# A helical minibinder against an LPS-assembly lipoprotein

The binder covers a surface made from two stretches of the LPS-assembly lipoprotein of Rhodobacterales. One presents prolines and a tyrosine among charged residues. The other runs from a loop into a helix, with small side chains followed by longer polar and charged ones. The 78-residue binder lays helix 1 across both stretches, while helix 2 meets the second.

Target sequence: MWSPNRRTFLAACGALALAGCGFTPVYGPQGGGQALLGQIALSDPDSPNAYLFNRRIEERLGRAPSGAPYQLETTIRTESAGQGSLADGNTTRIRLVGDASFKLRDTASAETLTEGSTSSFTGYSTTGSTAATQASERDAEERLMIMLADRVIDRLMLVAADLPQ

Starting binder sequence: SKELKKKLEKELRETQAEYRTAMQKLQYVDVAMYYHDRHGNKDMKLLRMLQRMKRMLQRKMKILIQREQILWIQIQQV

In silico complex, binder last:
């Protein structure tokens, strides 16, 4: 007599094999990522870079309605510098460095749940026309904001498992 | 002539400055449209105006790129 049947036994073995890794994916059903979906209110952006940063947060974590349980405050700074030059001193590439400082607060208590800073960098070529170089700069700024937002999200995900219900 | 080249170079710099300004305005139009959406604003006149400004700035930027290319060629021929 089969009991439990083969499908039940195989399903149980499959579940145990997945659990046997000793790893909980942050973005999976069992990770802390679901606790943050639609739960984090953002400040209104006052600059194009702040807008690009917020857009990426909302792409990954959803838009929070009024009265969200968490508030994320961020400050973003960027700097640029020449990274390469020709023998005549003309710059051929720009390094763009970004720093994001952040604070996650409980909306009801105003308690700081986590805070910190992160940085990232990208670059763009200056060897095209002025219009082409300006377009490359804007693209690099967008890439940098995405990278900073992703790093901040990763930091928030580490705390999500410990957040109060 | 030398004076023609100087005039063309001045027009090139002015074209490049116009492009930068249009790009900056477009970036802030995007911020304004985002703000309008985030606060649930139902003012459709404002939204349509912002969308029209975006299209106008995009068209202006395309024209300025073409103008820059023409000026580059003219300067090389002087």
């Amino acid at each position: 007599m089969w009991s439990p049947n083969r499908r039940t036994f195989l399903a149980a073995c499959g579940a145990l094999a997945l659990a046997g890794c000793g790893f909980t994916p942050v973005y999976g059903p069992q990770g802390g990522g679901q606790a943050l979906l639609g739960q984090i209110a953002l400040s209104d952006p006052d600059s194009p870079n702040a807008y690009l940063f917020n857009r990426r947060i909302e792409e990954r974590l959803g838009r929070a309605p009024s009265g969200a349980p968490y508030q994320l405050e961020t400050t973003i700074r960027t700097e640029s510098a020449g990274q390469g030059s020709l023998a005549d001193g003309n710059t051929t590439r720009i390094r763009l460095v970004g720093d994001a400082s952040f604070k996650l607060r409980d909306t009801a208590s105003a308690e700081t749940l986590t805070e910190g800073s992160t940085s990232s960098f990208t670059g763009y070529s200056t060897t095209g026309s002025t219009a082409a170089t300006q377009a490359s700069e804007r693209d690099a700024e967008e890439r940098l904001m995405i990278m900073l937002a992703d790093r901040v999200i990763d930091r928030l995900m580490l705390v999500a498992a410990d957040l109060p219900q | 002539s030398k004076e023609l080249k100087k005039k063309l170079e001045k027009e090139l710099r002015e074209t490049q400055a116009e492009y930068r300004t249009a790009m900056q305005k477009l970036q802030y139009v995007d911020v304004a449209m985002y703000y309008h959406d985030r606060h649930g604003n139902k003012d459709m006149k404002l939204l349509r105006m912002l969308q029209r400004m975006k299209r106008m700035l995009q068209r202006k930027m395309k024209i300025l790129i073409q103008r820059e290319q023409i000026l580059w060629i003219q300067i090389q021929q002087v």

All structures and outcomes here are a model's predictions, unconfirmed by experiment. Each candidate makes one edit to the current lead, the best design so far, and is compared with it.

## The Ser129 to Ala132 patch and Pro48 of the target

Q: What happens when the edit is binder glutamate 68 to asparagine?

A: The candidate ranks lower than the starting design. Glu68, on helix 2, hydrogen-bonds to the backbone of target Thr130. With Asn68 the model cannot place the binder reliably, so loss of that bond is only a possible cause.

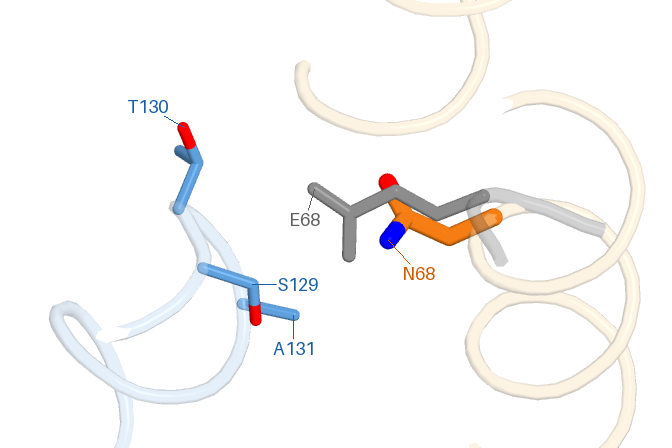
Glutamate 68 to asparagine, with the old side chain gray, the new one orange, and target Ser129, Thr130 and Ala131 blue. Throughout, dashed lines are the polar contacts of just the one model drawn; the description keeps to bonds found in a majority of the models.

Q: How does glutamate 68 to serine compare?

A: It also underperforms in silico. Ser68 loses the bond to target Thr130 and only grazes Ala131, while binder Tyr19 loses its own contact with Ala131. Serine is probably too short to span the gap.

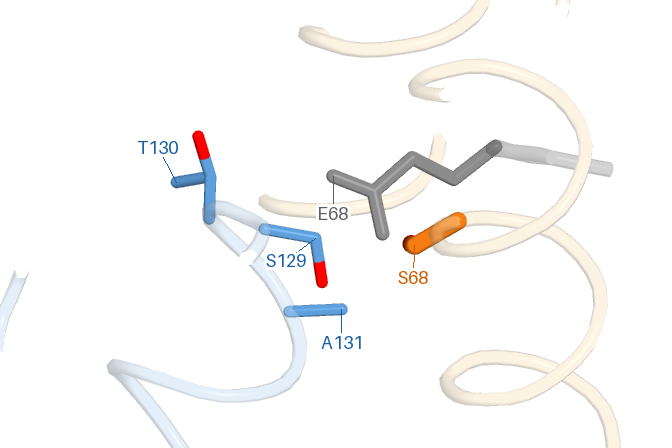
Glutamate 68 to serine, beside target Ser129, Thr130 and Ala131.

Q: What about tyrosine 28 to arginine, on helix 1?

A: This candidate is far less likely to bind, by the model. Tyr28 rests against target Pro48, a common pairing of aromatic and proline rings. A flexible, charged arginine may replace that flat face poorly, though its pose is too uncertain to tell.

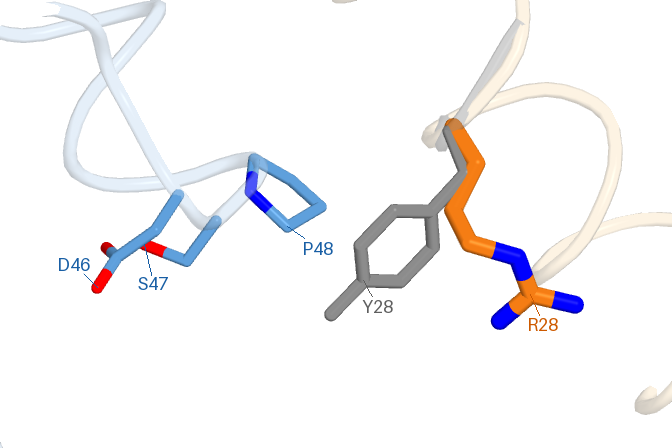
Tyrosine 28 to arginine, with the variant laid onto the earlier pose near target Asp46, Ser47 and Pro48.

Q: How does isoleucine 65 to phenylalanine fare, on helix 2?

A: It ranks higher and becomes the current lead. Ile65 only brushes target Ala131, whereas Phe65 lies against both Ala131 and Ala132. Alanines protrude little, so a larger hydrophobic side chain plausibly covers them better.

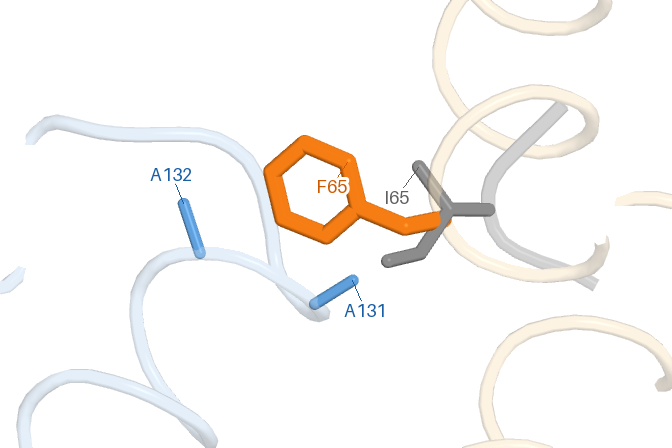
Isoleucine 65 to phenylalanine, beside target Ala131 and Ala132.

Q: With Phe65 in place, what does glutamate 68 to serine do?

A: The result is inferior by the score. Glu68 now hydrogen-bonds to target Ser129 and the backbone of Thr130 and Ala131, and also presses against Ala131. Ser68 keeps just a faint touch on Ala131. Binder Trp72 gains contact with target Ser129, apparently too little to compensate.

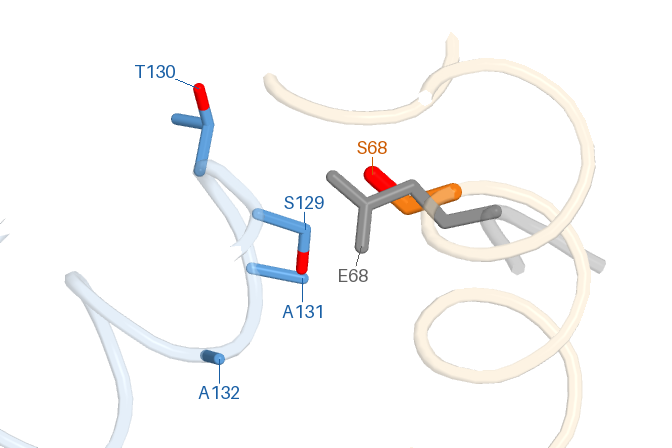
Glutamate 68 to serine, with target Ser129 through Ala132.

## Helix 1 and the target's charged patches

Q: What follows from binder arginine 20 to aspartate?

A: The candidate is predicted to bind far more weakly. Arg20 lies against target Gln134, and the aspartate variant has no dependable pose. One possible cause is repulsion between the new negative charge and nearby target Glu137.

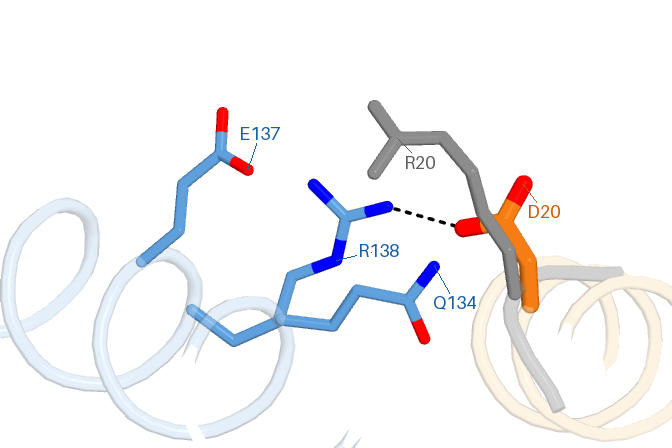
Arginine 20 to aspartate, near target Gln134, Glu137 and Arg138.

Q: And aspartate 37 to tyrosine?

A: It ranks far lower. Asp37 forms a salt bridge with target Arg63, which a bulky, neutral tyrosine cannot reproduce. That probably matters, although the model settles on no clear arrangement for this variant.

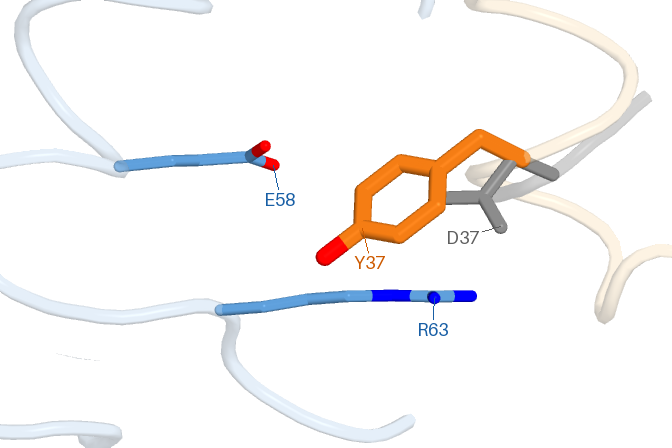
Aspartate 37 to tyrosine, near target Glu58 and Arg63.

Q: What is the effect of tyrosine 35 to asparagine?

A: The candidate outperforms the current lead in silico, and the edit is kept. Tyr35 leans on target Asp44. Asn35 retains that contact, adds one with Pro45 and hydrogen-bonds to the Pro45 backbone. A compact amide seems well suited to this loop's exposed backbone.

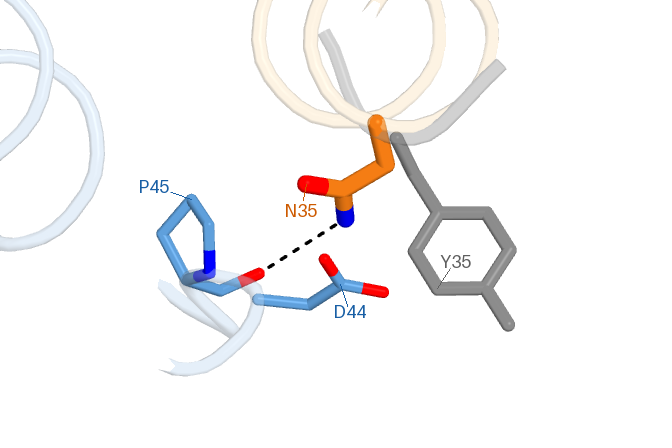
Tyrosine 35 to asparagine, beside target Asp44 and Pro45.

## Around target Thr130

Q: How does glutamine 16 to alanine fare, on helix 1?

A: It is superior by the score, so Ala16 joins Phe65 and Asn35 in the current lead. Gln16 touches target Thr130 and hydrogen-bonds to it. Ala16 keeps the touch and loses that bond, but its backbone gains a hydrogen bond to target Gln134. The smaller side chain may let the helix settle more snugly.

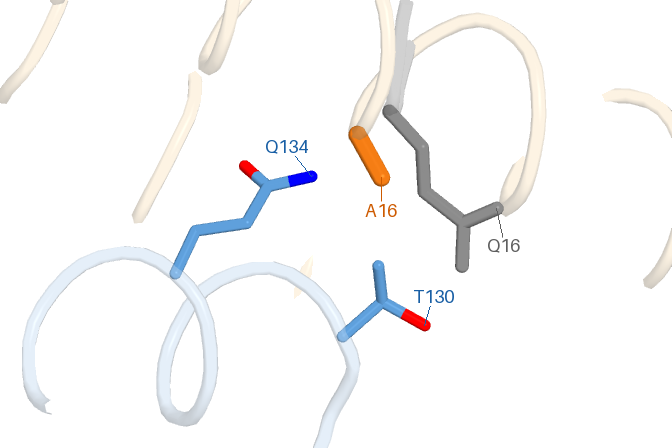
Glutamine 16 to alanine, beside target Thr130 and Gln134.

Q: One turn earlier, what does leucine 12 to glutamate do?

A: The ranking is about unchanged, and Leu12 stays. Leucine has no consistent target contact, while Glu12 hydrogen-bonds to target Thr130 and binder Tyr28 picks up target Ser47. The new bond may only repay the cost of drawing glutamate away from water.

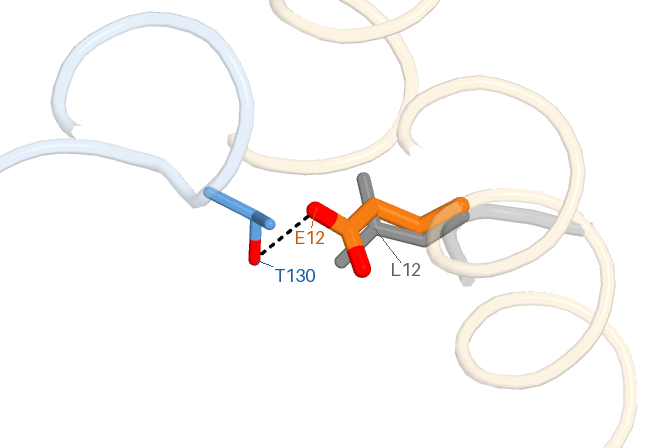
Leucine 12 to glutamate, near target Thr130.

Q: What does glutamate 68 to asparagine do in the current lead?

A: It scores about level and is not adopted. Asn68 loses the bond to the target's Thr130 backbone, but keeps those to Ser129 and the Ala131 backbone, along with the packing against Ala131. The same edit ranks lower in the starting design, so the intervening edits may steady the interface enough to tolerate it.

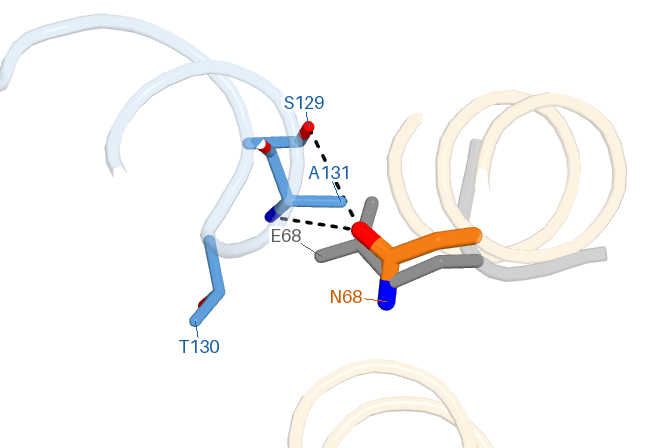
Glutamate 68 to asparagine, with target Ser129, Thr130 and Ala131.

## The later turns of helix 1 and the face of helix 2

Q: What comes of binder methionine 33 to leucine?

A: Predicted binding is much the same, and Met33 remains. Neither side chain touches the target consistently, which fits the result. Binder Tyr34 gains a contact with target Arg55, without evident benefit.

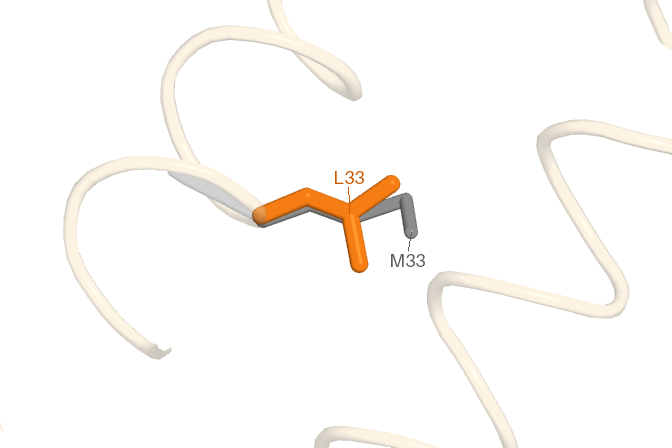
Methionine 33 to leucine, with no target residue close enough to draw.

Q: How about glutamine 27 to asparagine?

A: The two designs rank about equally, so Gln27 stays. It reaches target Pro48 and Arg138, whereas the shorter Asn27 reaches only Pro48. The Arg138 contact may be minor, or offset by a new one between binder Tyr28 and target Ser47.

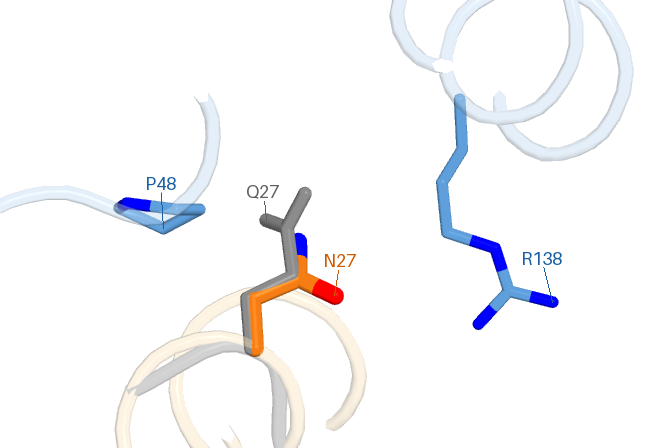
Glutamine 27 to asparagine, with the old binder laid onto the new pose near target Pro48 and Arg138.

Q: On helix 2, what does phenylalanine 65 to tyrosine do?

A: The candidate is about as likely to bind, by the model, and Phe65 is retained. Both rings cover target Ala131 and Ala132, suggesting that the ring does the work and the hydroxyl adds little.

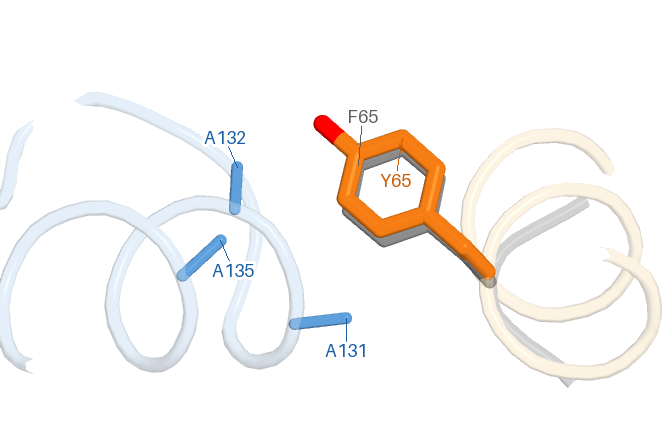
Phenylalanine 65 to tyrosine, near target Ala131, Ala132 and Ala135.

Q: Back on helix 1, how does valine 31 to isoleucine compare?

A: It performs similarly in silico and is set aside. Ile31 keeps valine's contacts with target Pro48 and Tyr51 and adds Ser47. Binder Tyr34 gains target Arg55, but binder Asn35 stops packing against target Pro45, so the changes may cancel.

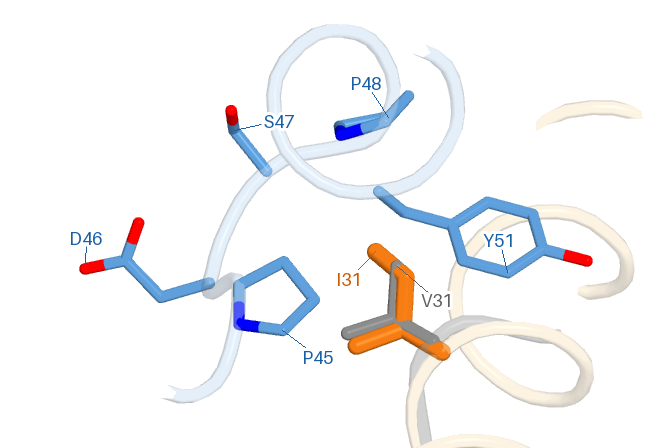
Valine 31 to isoleucine, with target Pro45 through Pro48 and Tyr51.

## From target Gly128 to Glu137

Q: What happens with binder arginine 20 to histidine?

A: The score hardly moves, and Arg20 stays. In the current lead it touches target Gln134 and forms a salt bridge with Glu137. His20 keeps only the Gln134 contact, and binder Ala16 loses its backbone bond to Gln134. The contacts do not explain why these losses cost so little.

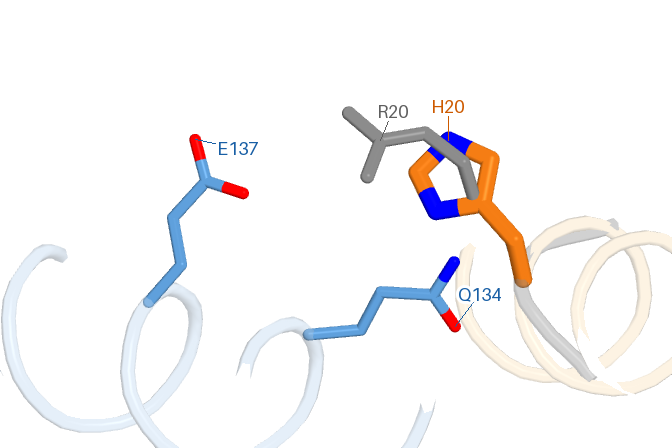
Arginine 20 to histidine, beside target Gln134 and Glu137.

Q: What about tryptophan 72 to tyrosine, on helix 2?

A: It ranks roughly level and is not carried forward. Trp72 covers target Gly128 and Ser129, while the smaller Tyr72 covers only Ser129. The Gly128 contact appears dispensable.

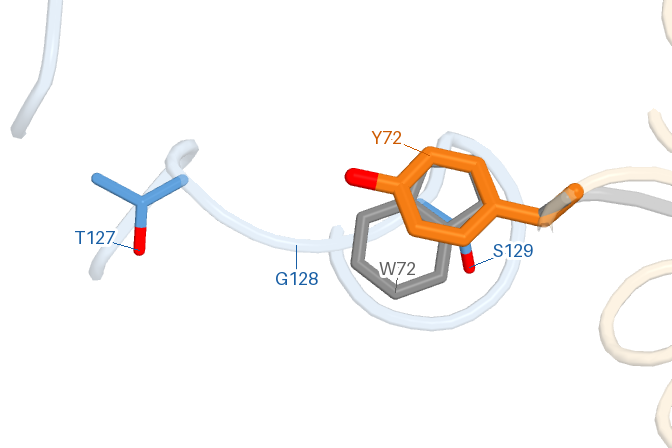
Tryptophan 72 to tyrosine, near target Thr127, Gly128 and Ser129.

Q: How does arginine 20 to lysine fare?

A: It is predicted to bind about as tightly, leaving the current lead in place. Lys20 touches target Gln134 without bridging to Glu137. Taken with histidine and aspartate, this suggests that avoiding a negative charge here matters more than making the salt bridge.

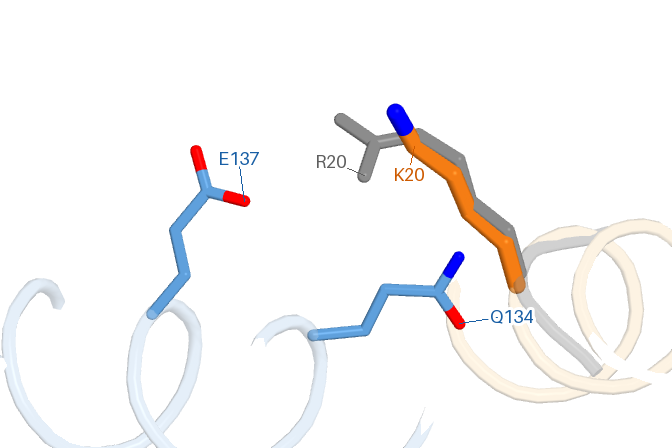
Arginine 20 to lysine, beside target Gln134 and Glu137.

## The whole interface

The best design of the series combines isoleucine 65 to phenylalanine, tyrosine 35 to asparagine and glutamine 16 to alanine. It ranks far higher than the start, and the model is confident in its interface.

Final binder sequence: SKELKKKLEKELRETAAEYRTAMQKLQYVDVAMYNHDRHGNKDMKLLRMLQRMKRMLQRKMKILFQREQILWIQIQQV

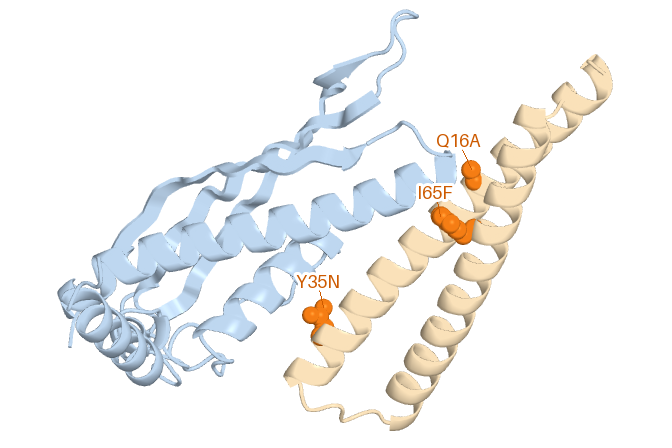
The final complex, with the target pale blue, the binder pale orange and the side chains that differ from the start as orange spheres.

Along the target's Gly128 to Glu137 stretch, the predictions favor an aromatic ring at binder position 65, over Ala131 and Ala132, and a small residue at 16, beside Thr130. Position 68 calls for a polar side chain long enough to hydrogen-bond to the target backbone: glutamate serves throughout, while asparagine matches it only in the later design. Position 20 accepts arginine, lysine or histidine against target Gln134.

On the other stretch, they favor binder Tyr28 against target Pro48, Asn35 at the backbone of target Pro45, and Asp37 paired with target Arg63, with valine or isoleucine at 31. Binder Tyr19, Met23, Asp30, Tyr34, Arg38, His39 and Gln69 also line the modelled interface, but their preferences are untested.

The predictions argue against aspartate at 20, arginine at 28 and tyrosine at 37 most strongly, and also against serine at 68. They give little reason to pursue an extra contact for its own sake, since those added at positions 12 and 31 leave the ranking about where it is.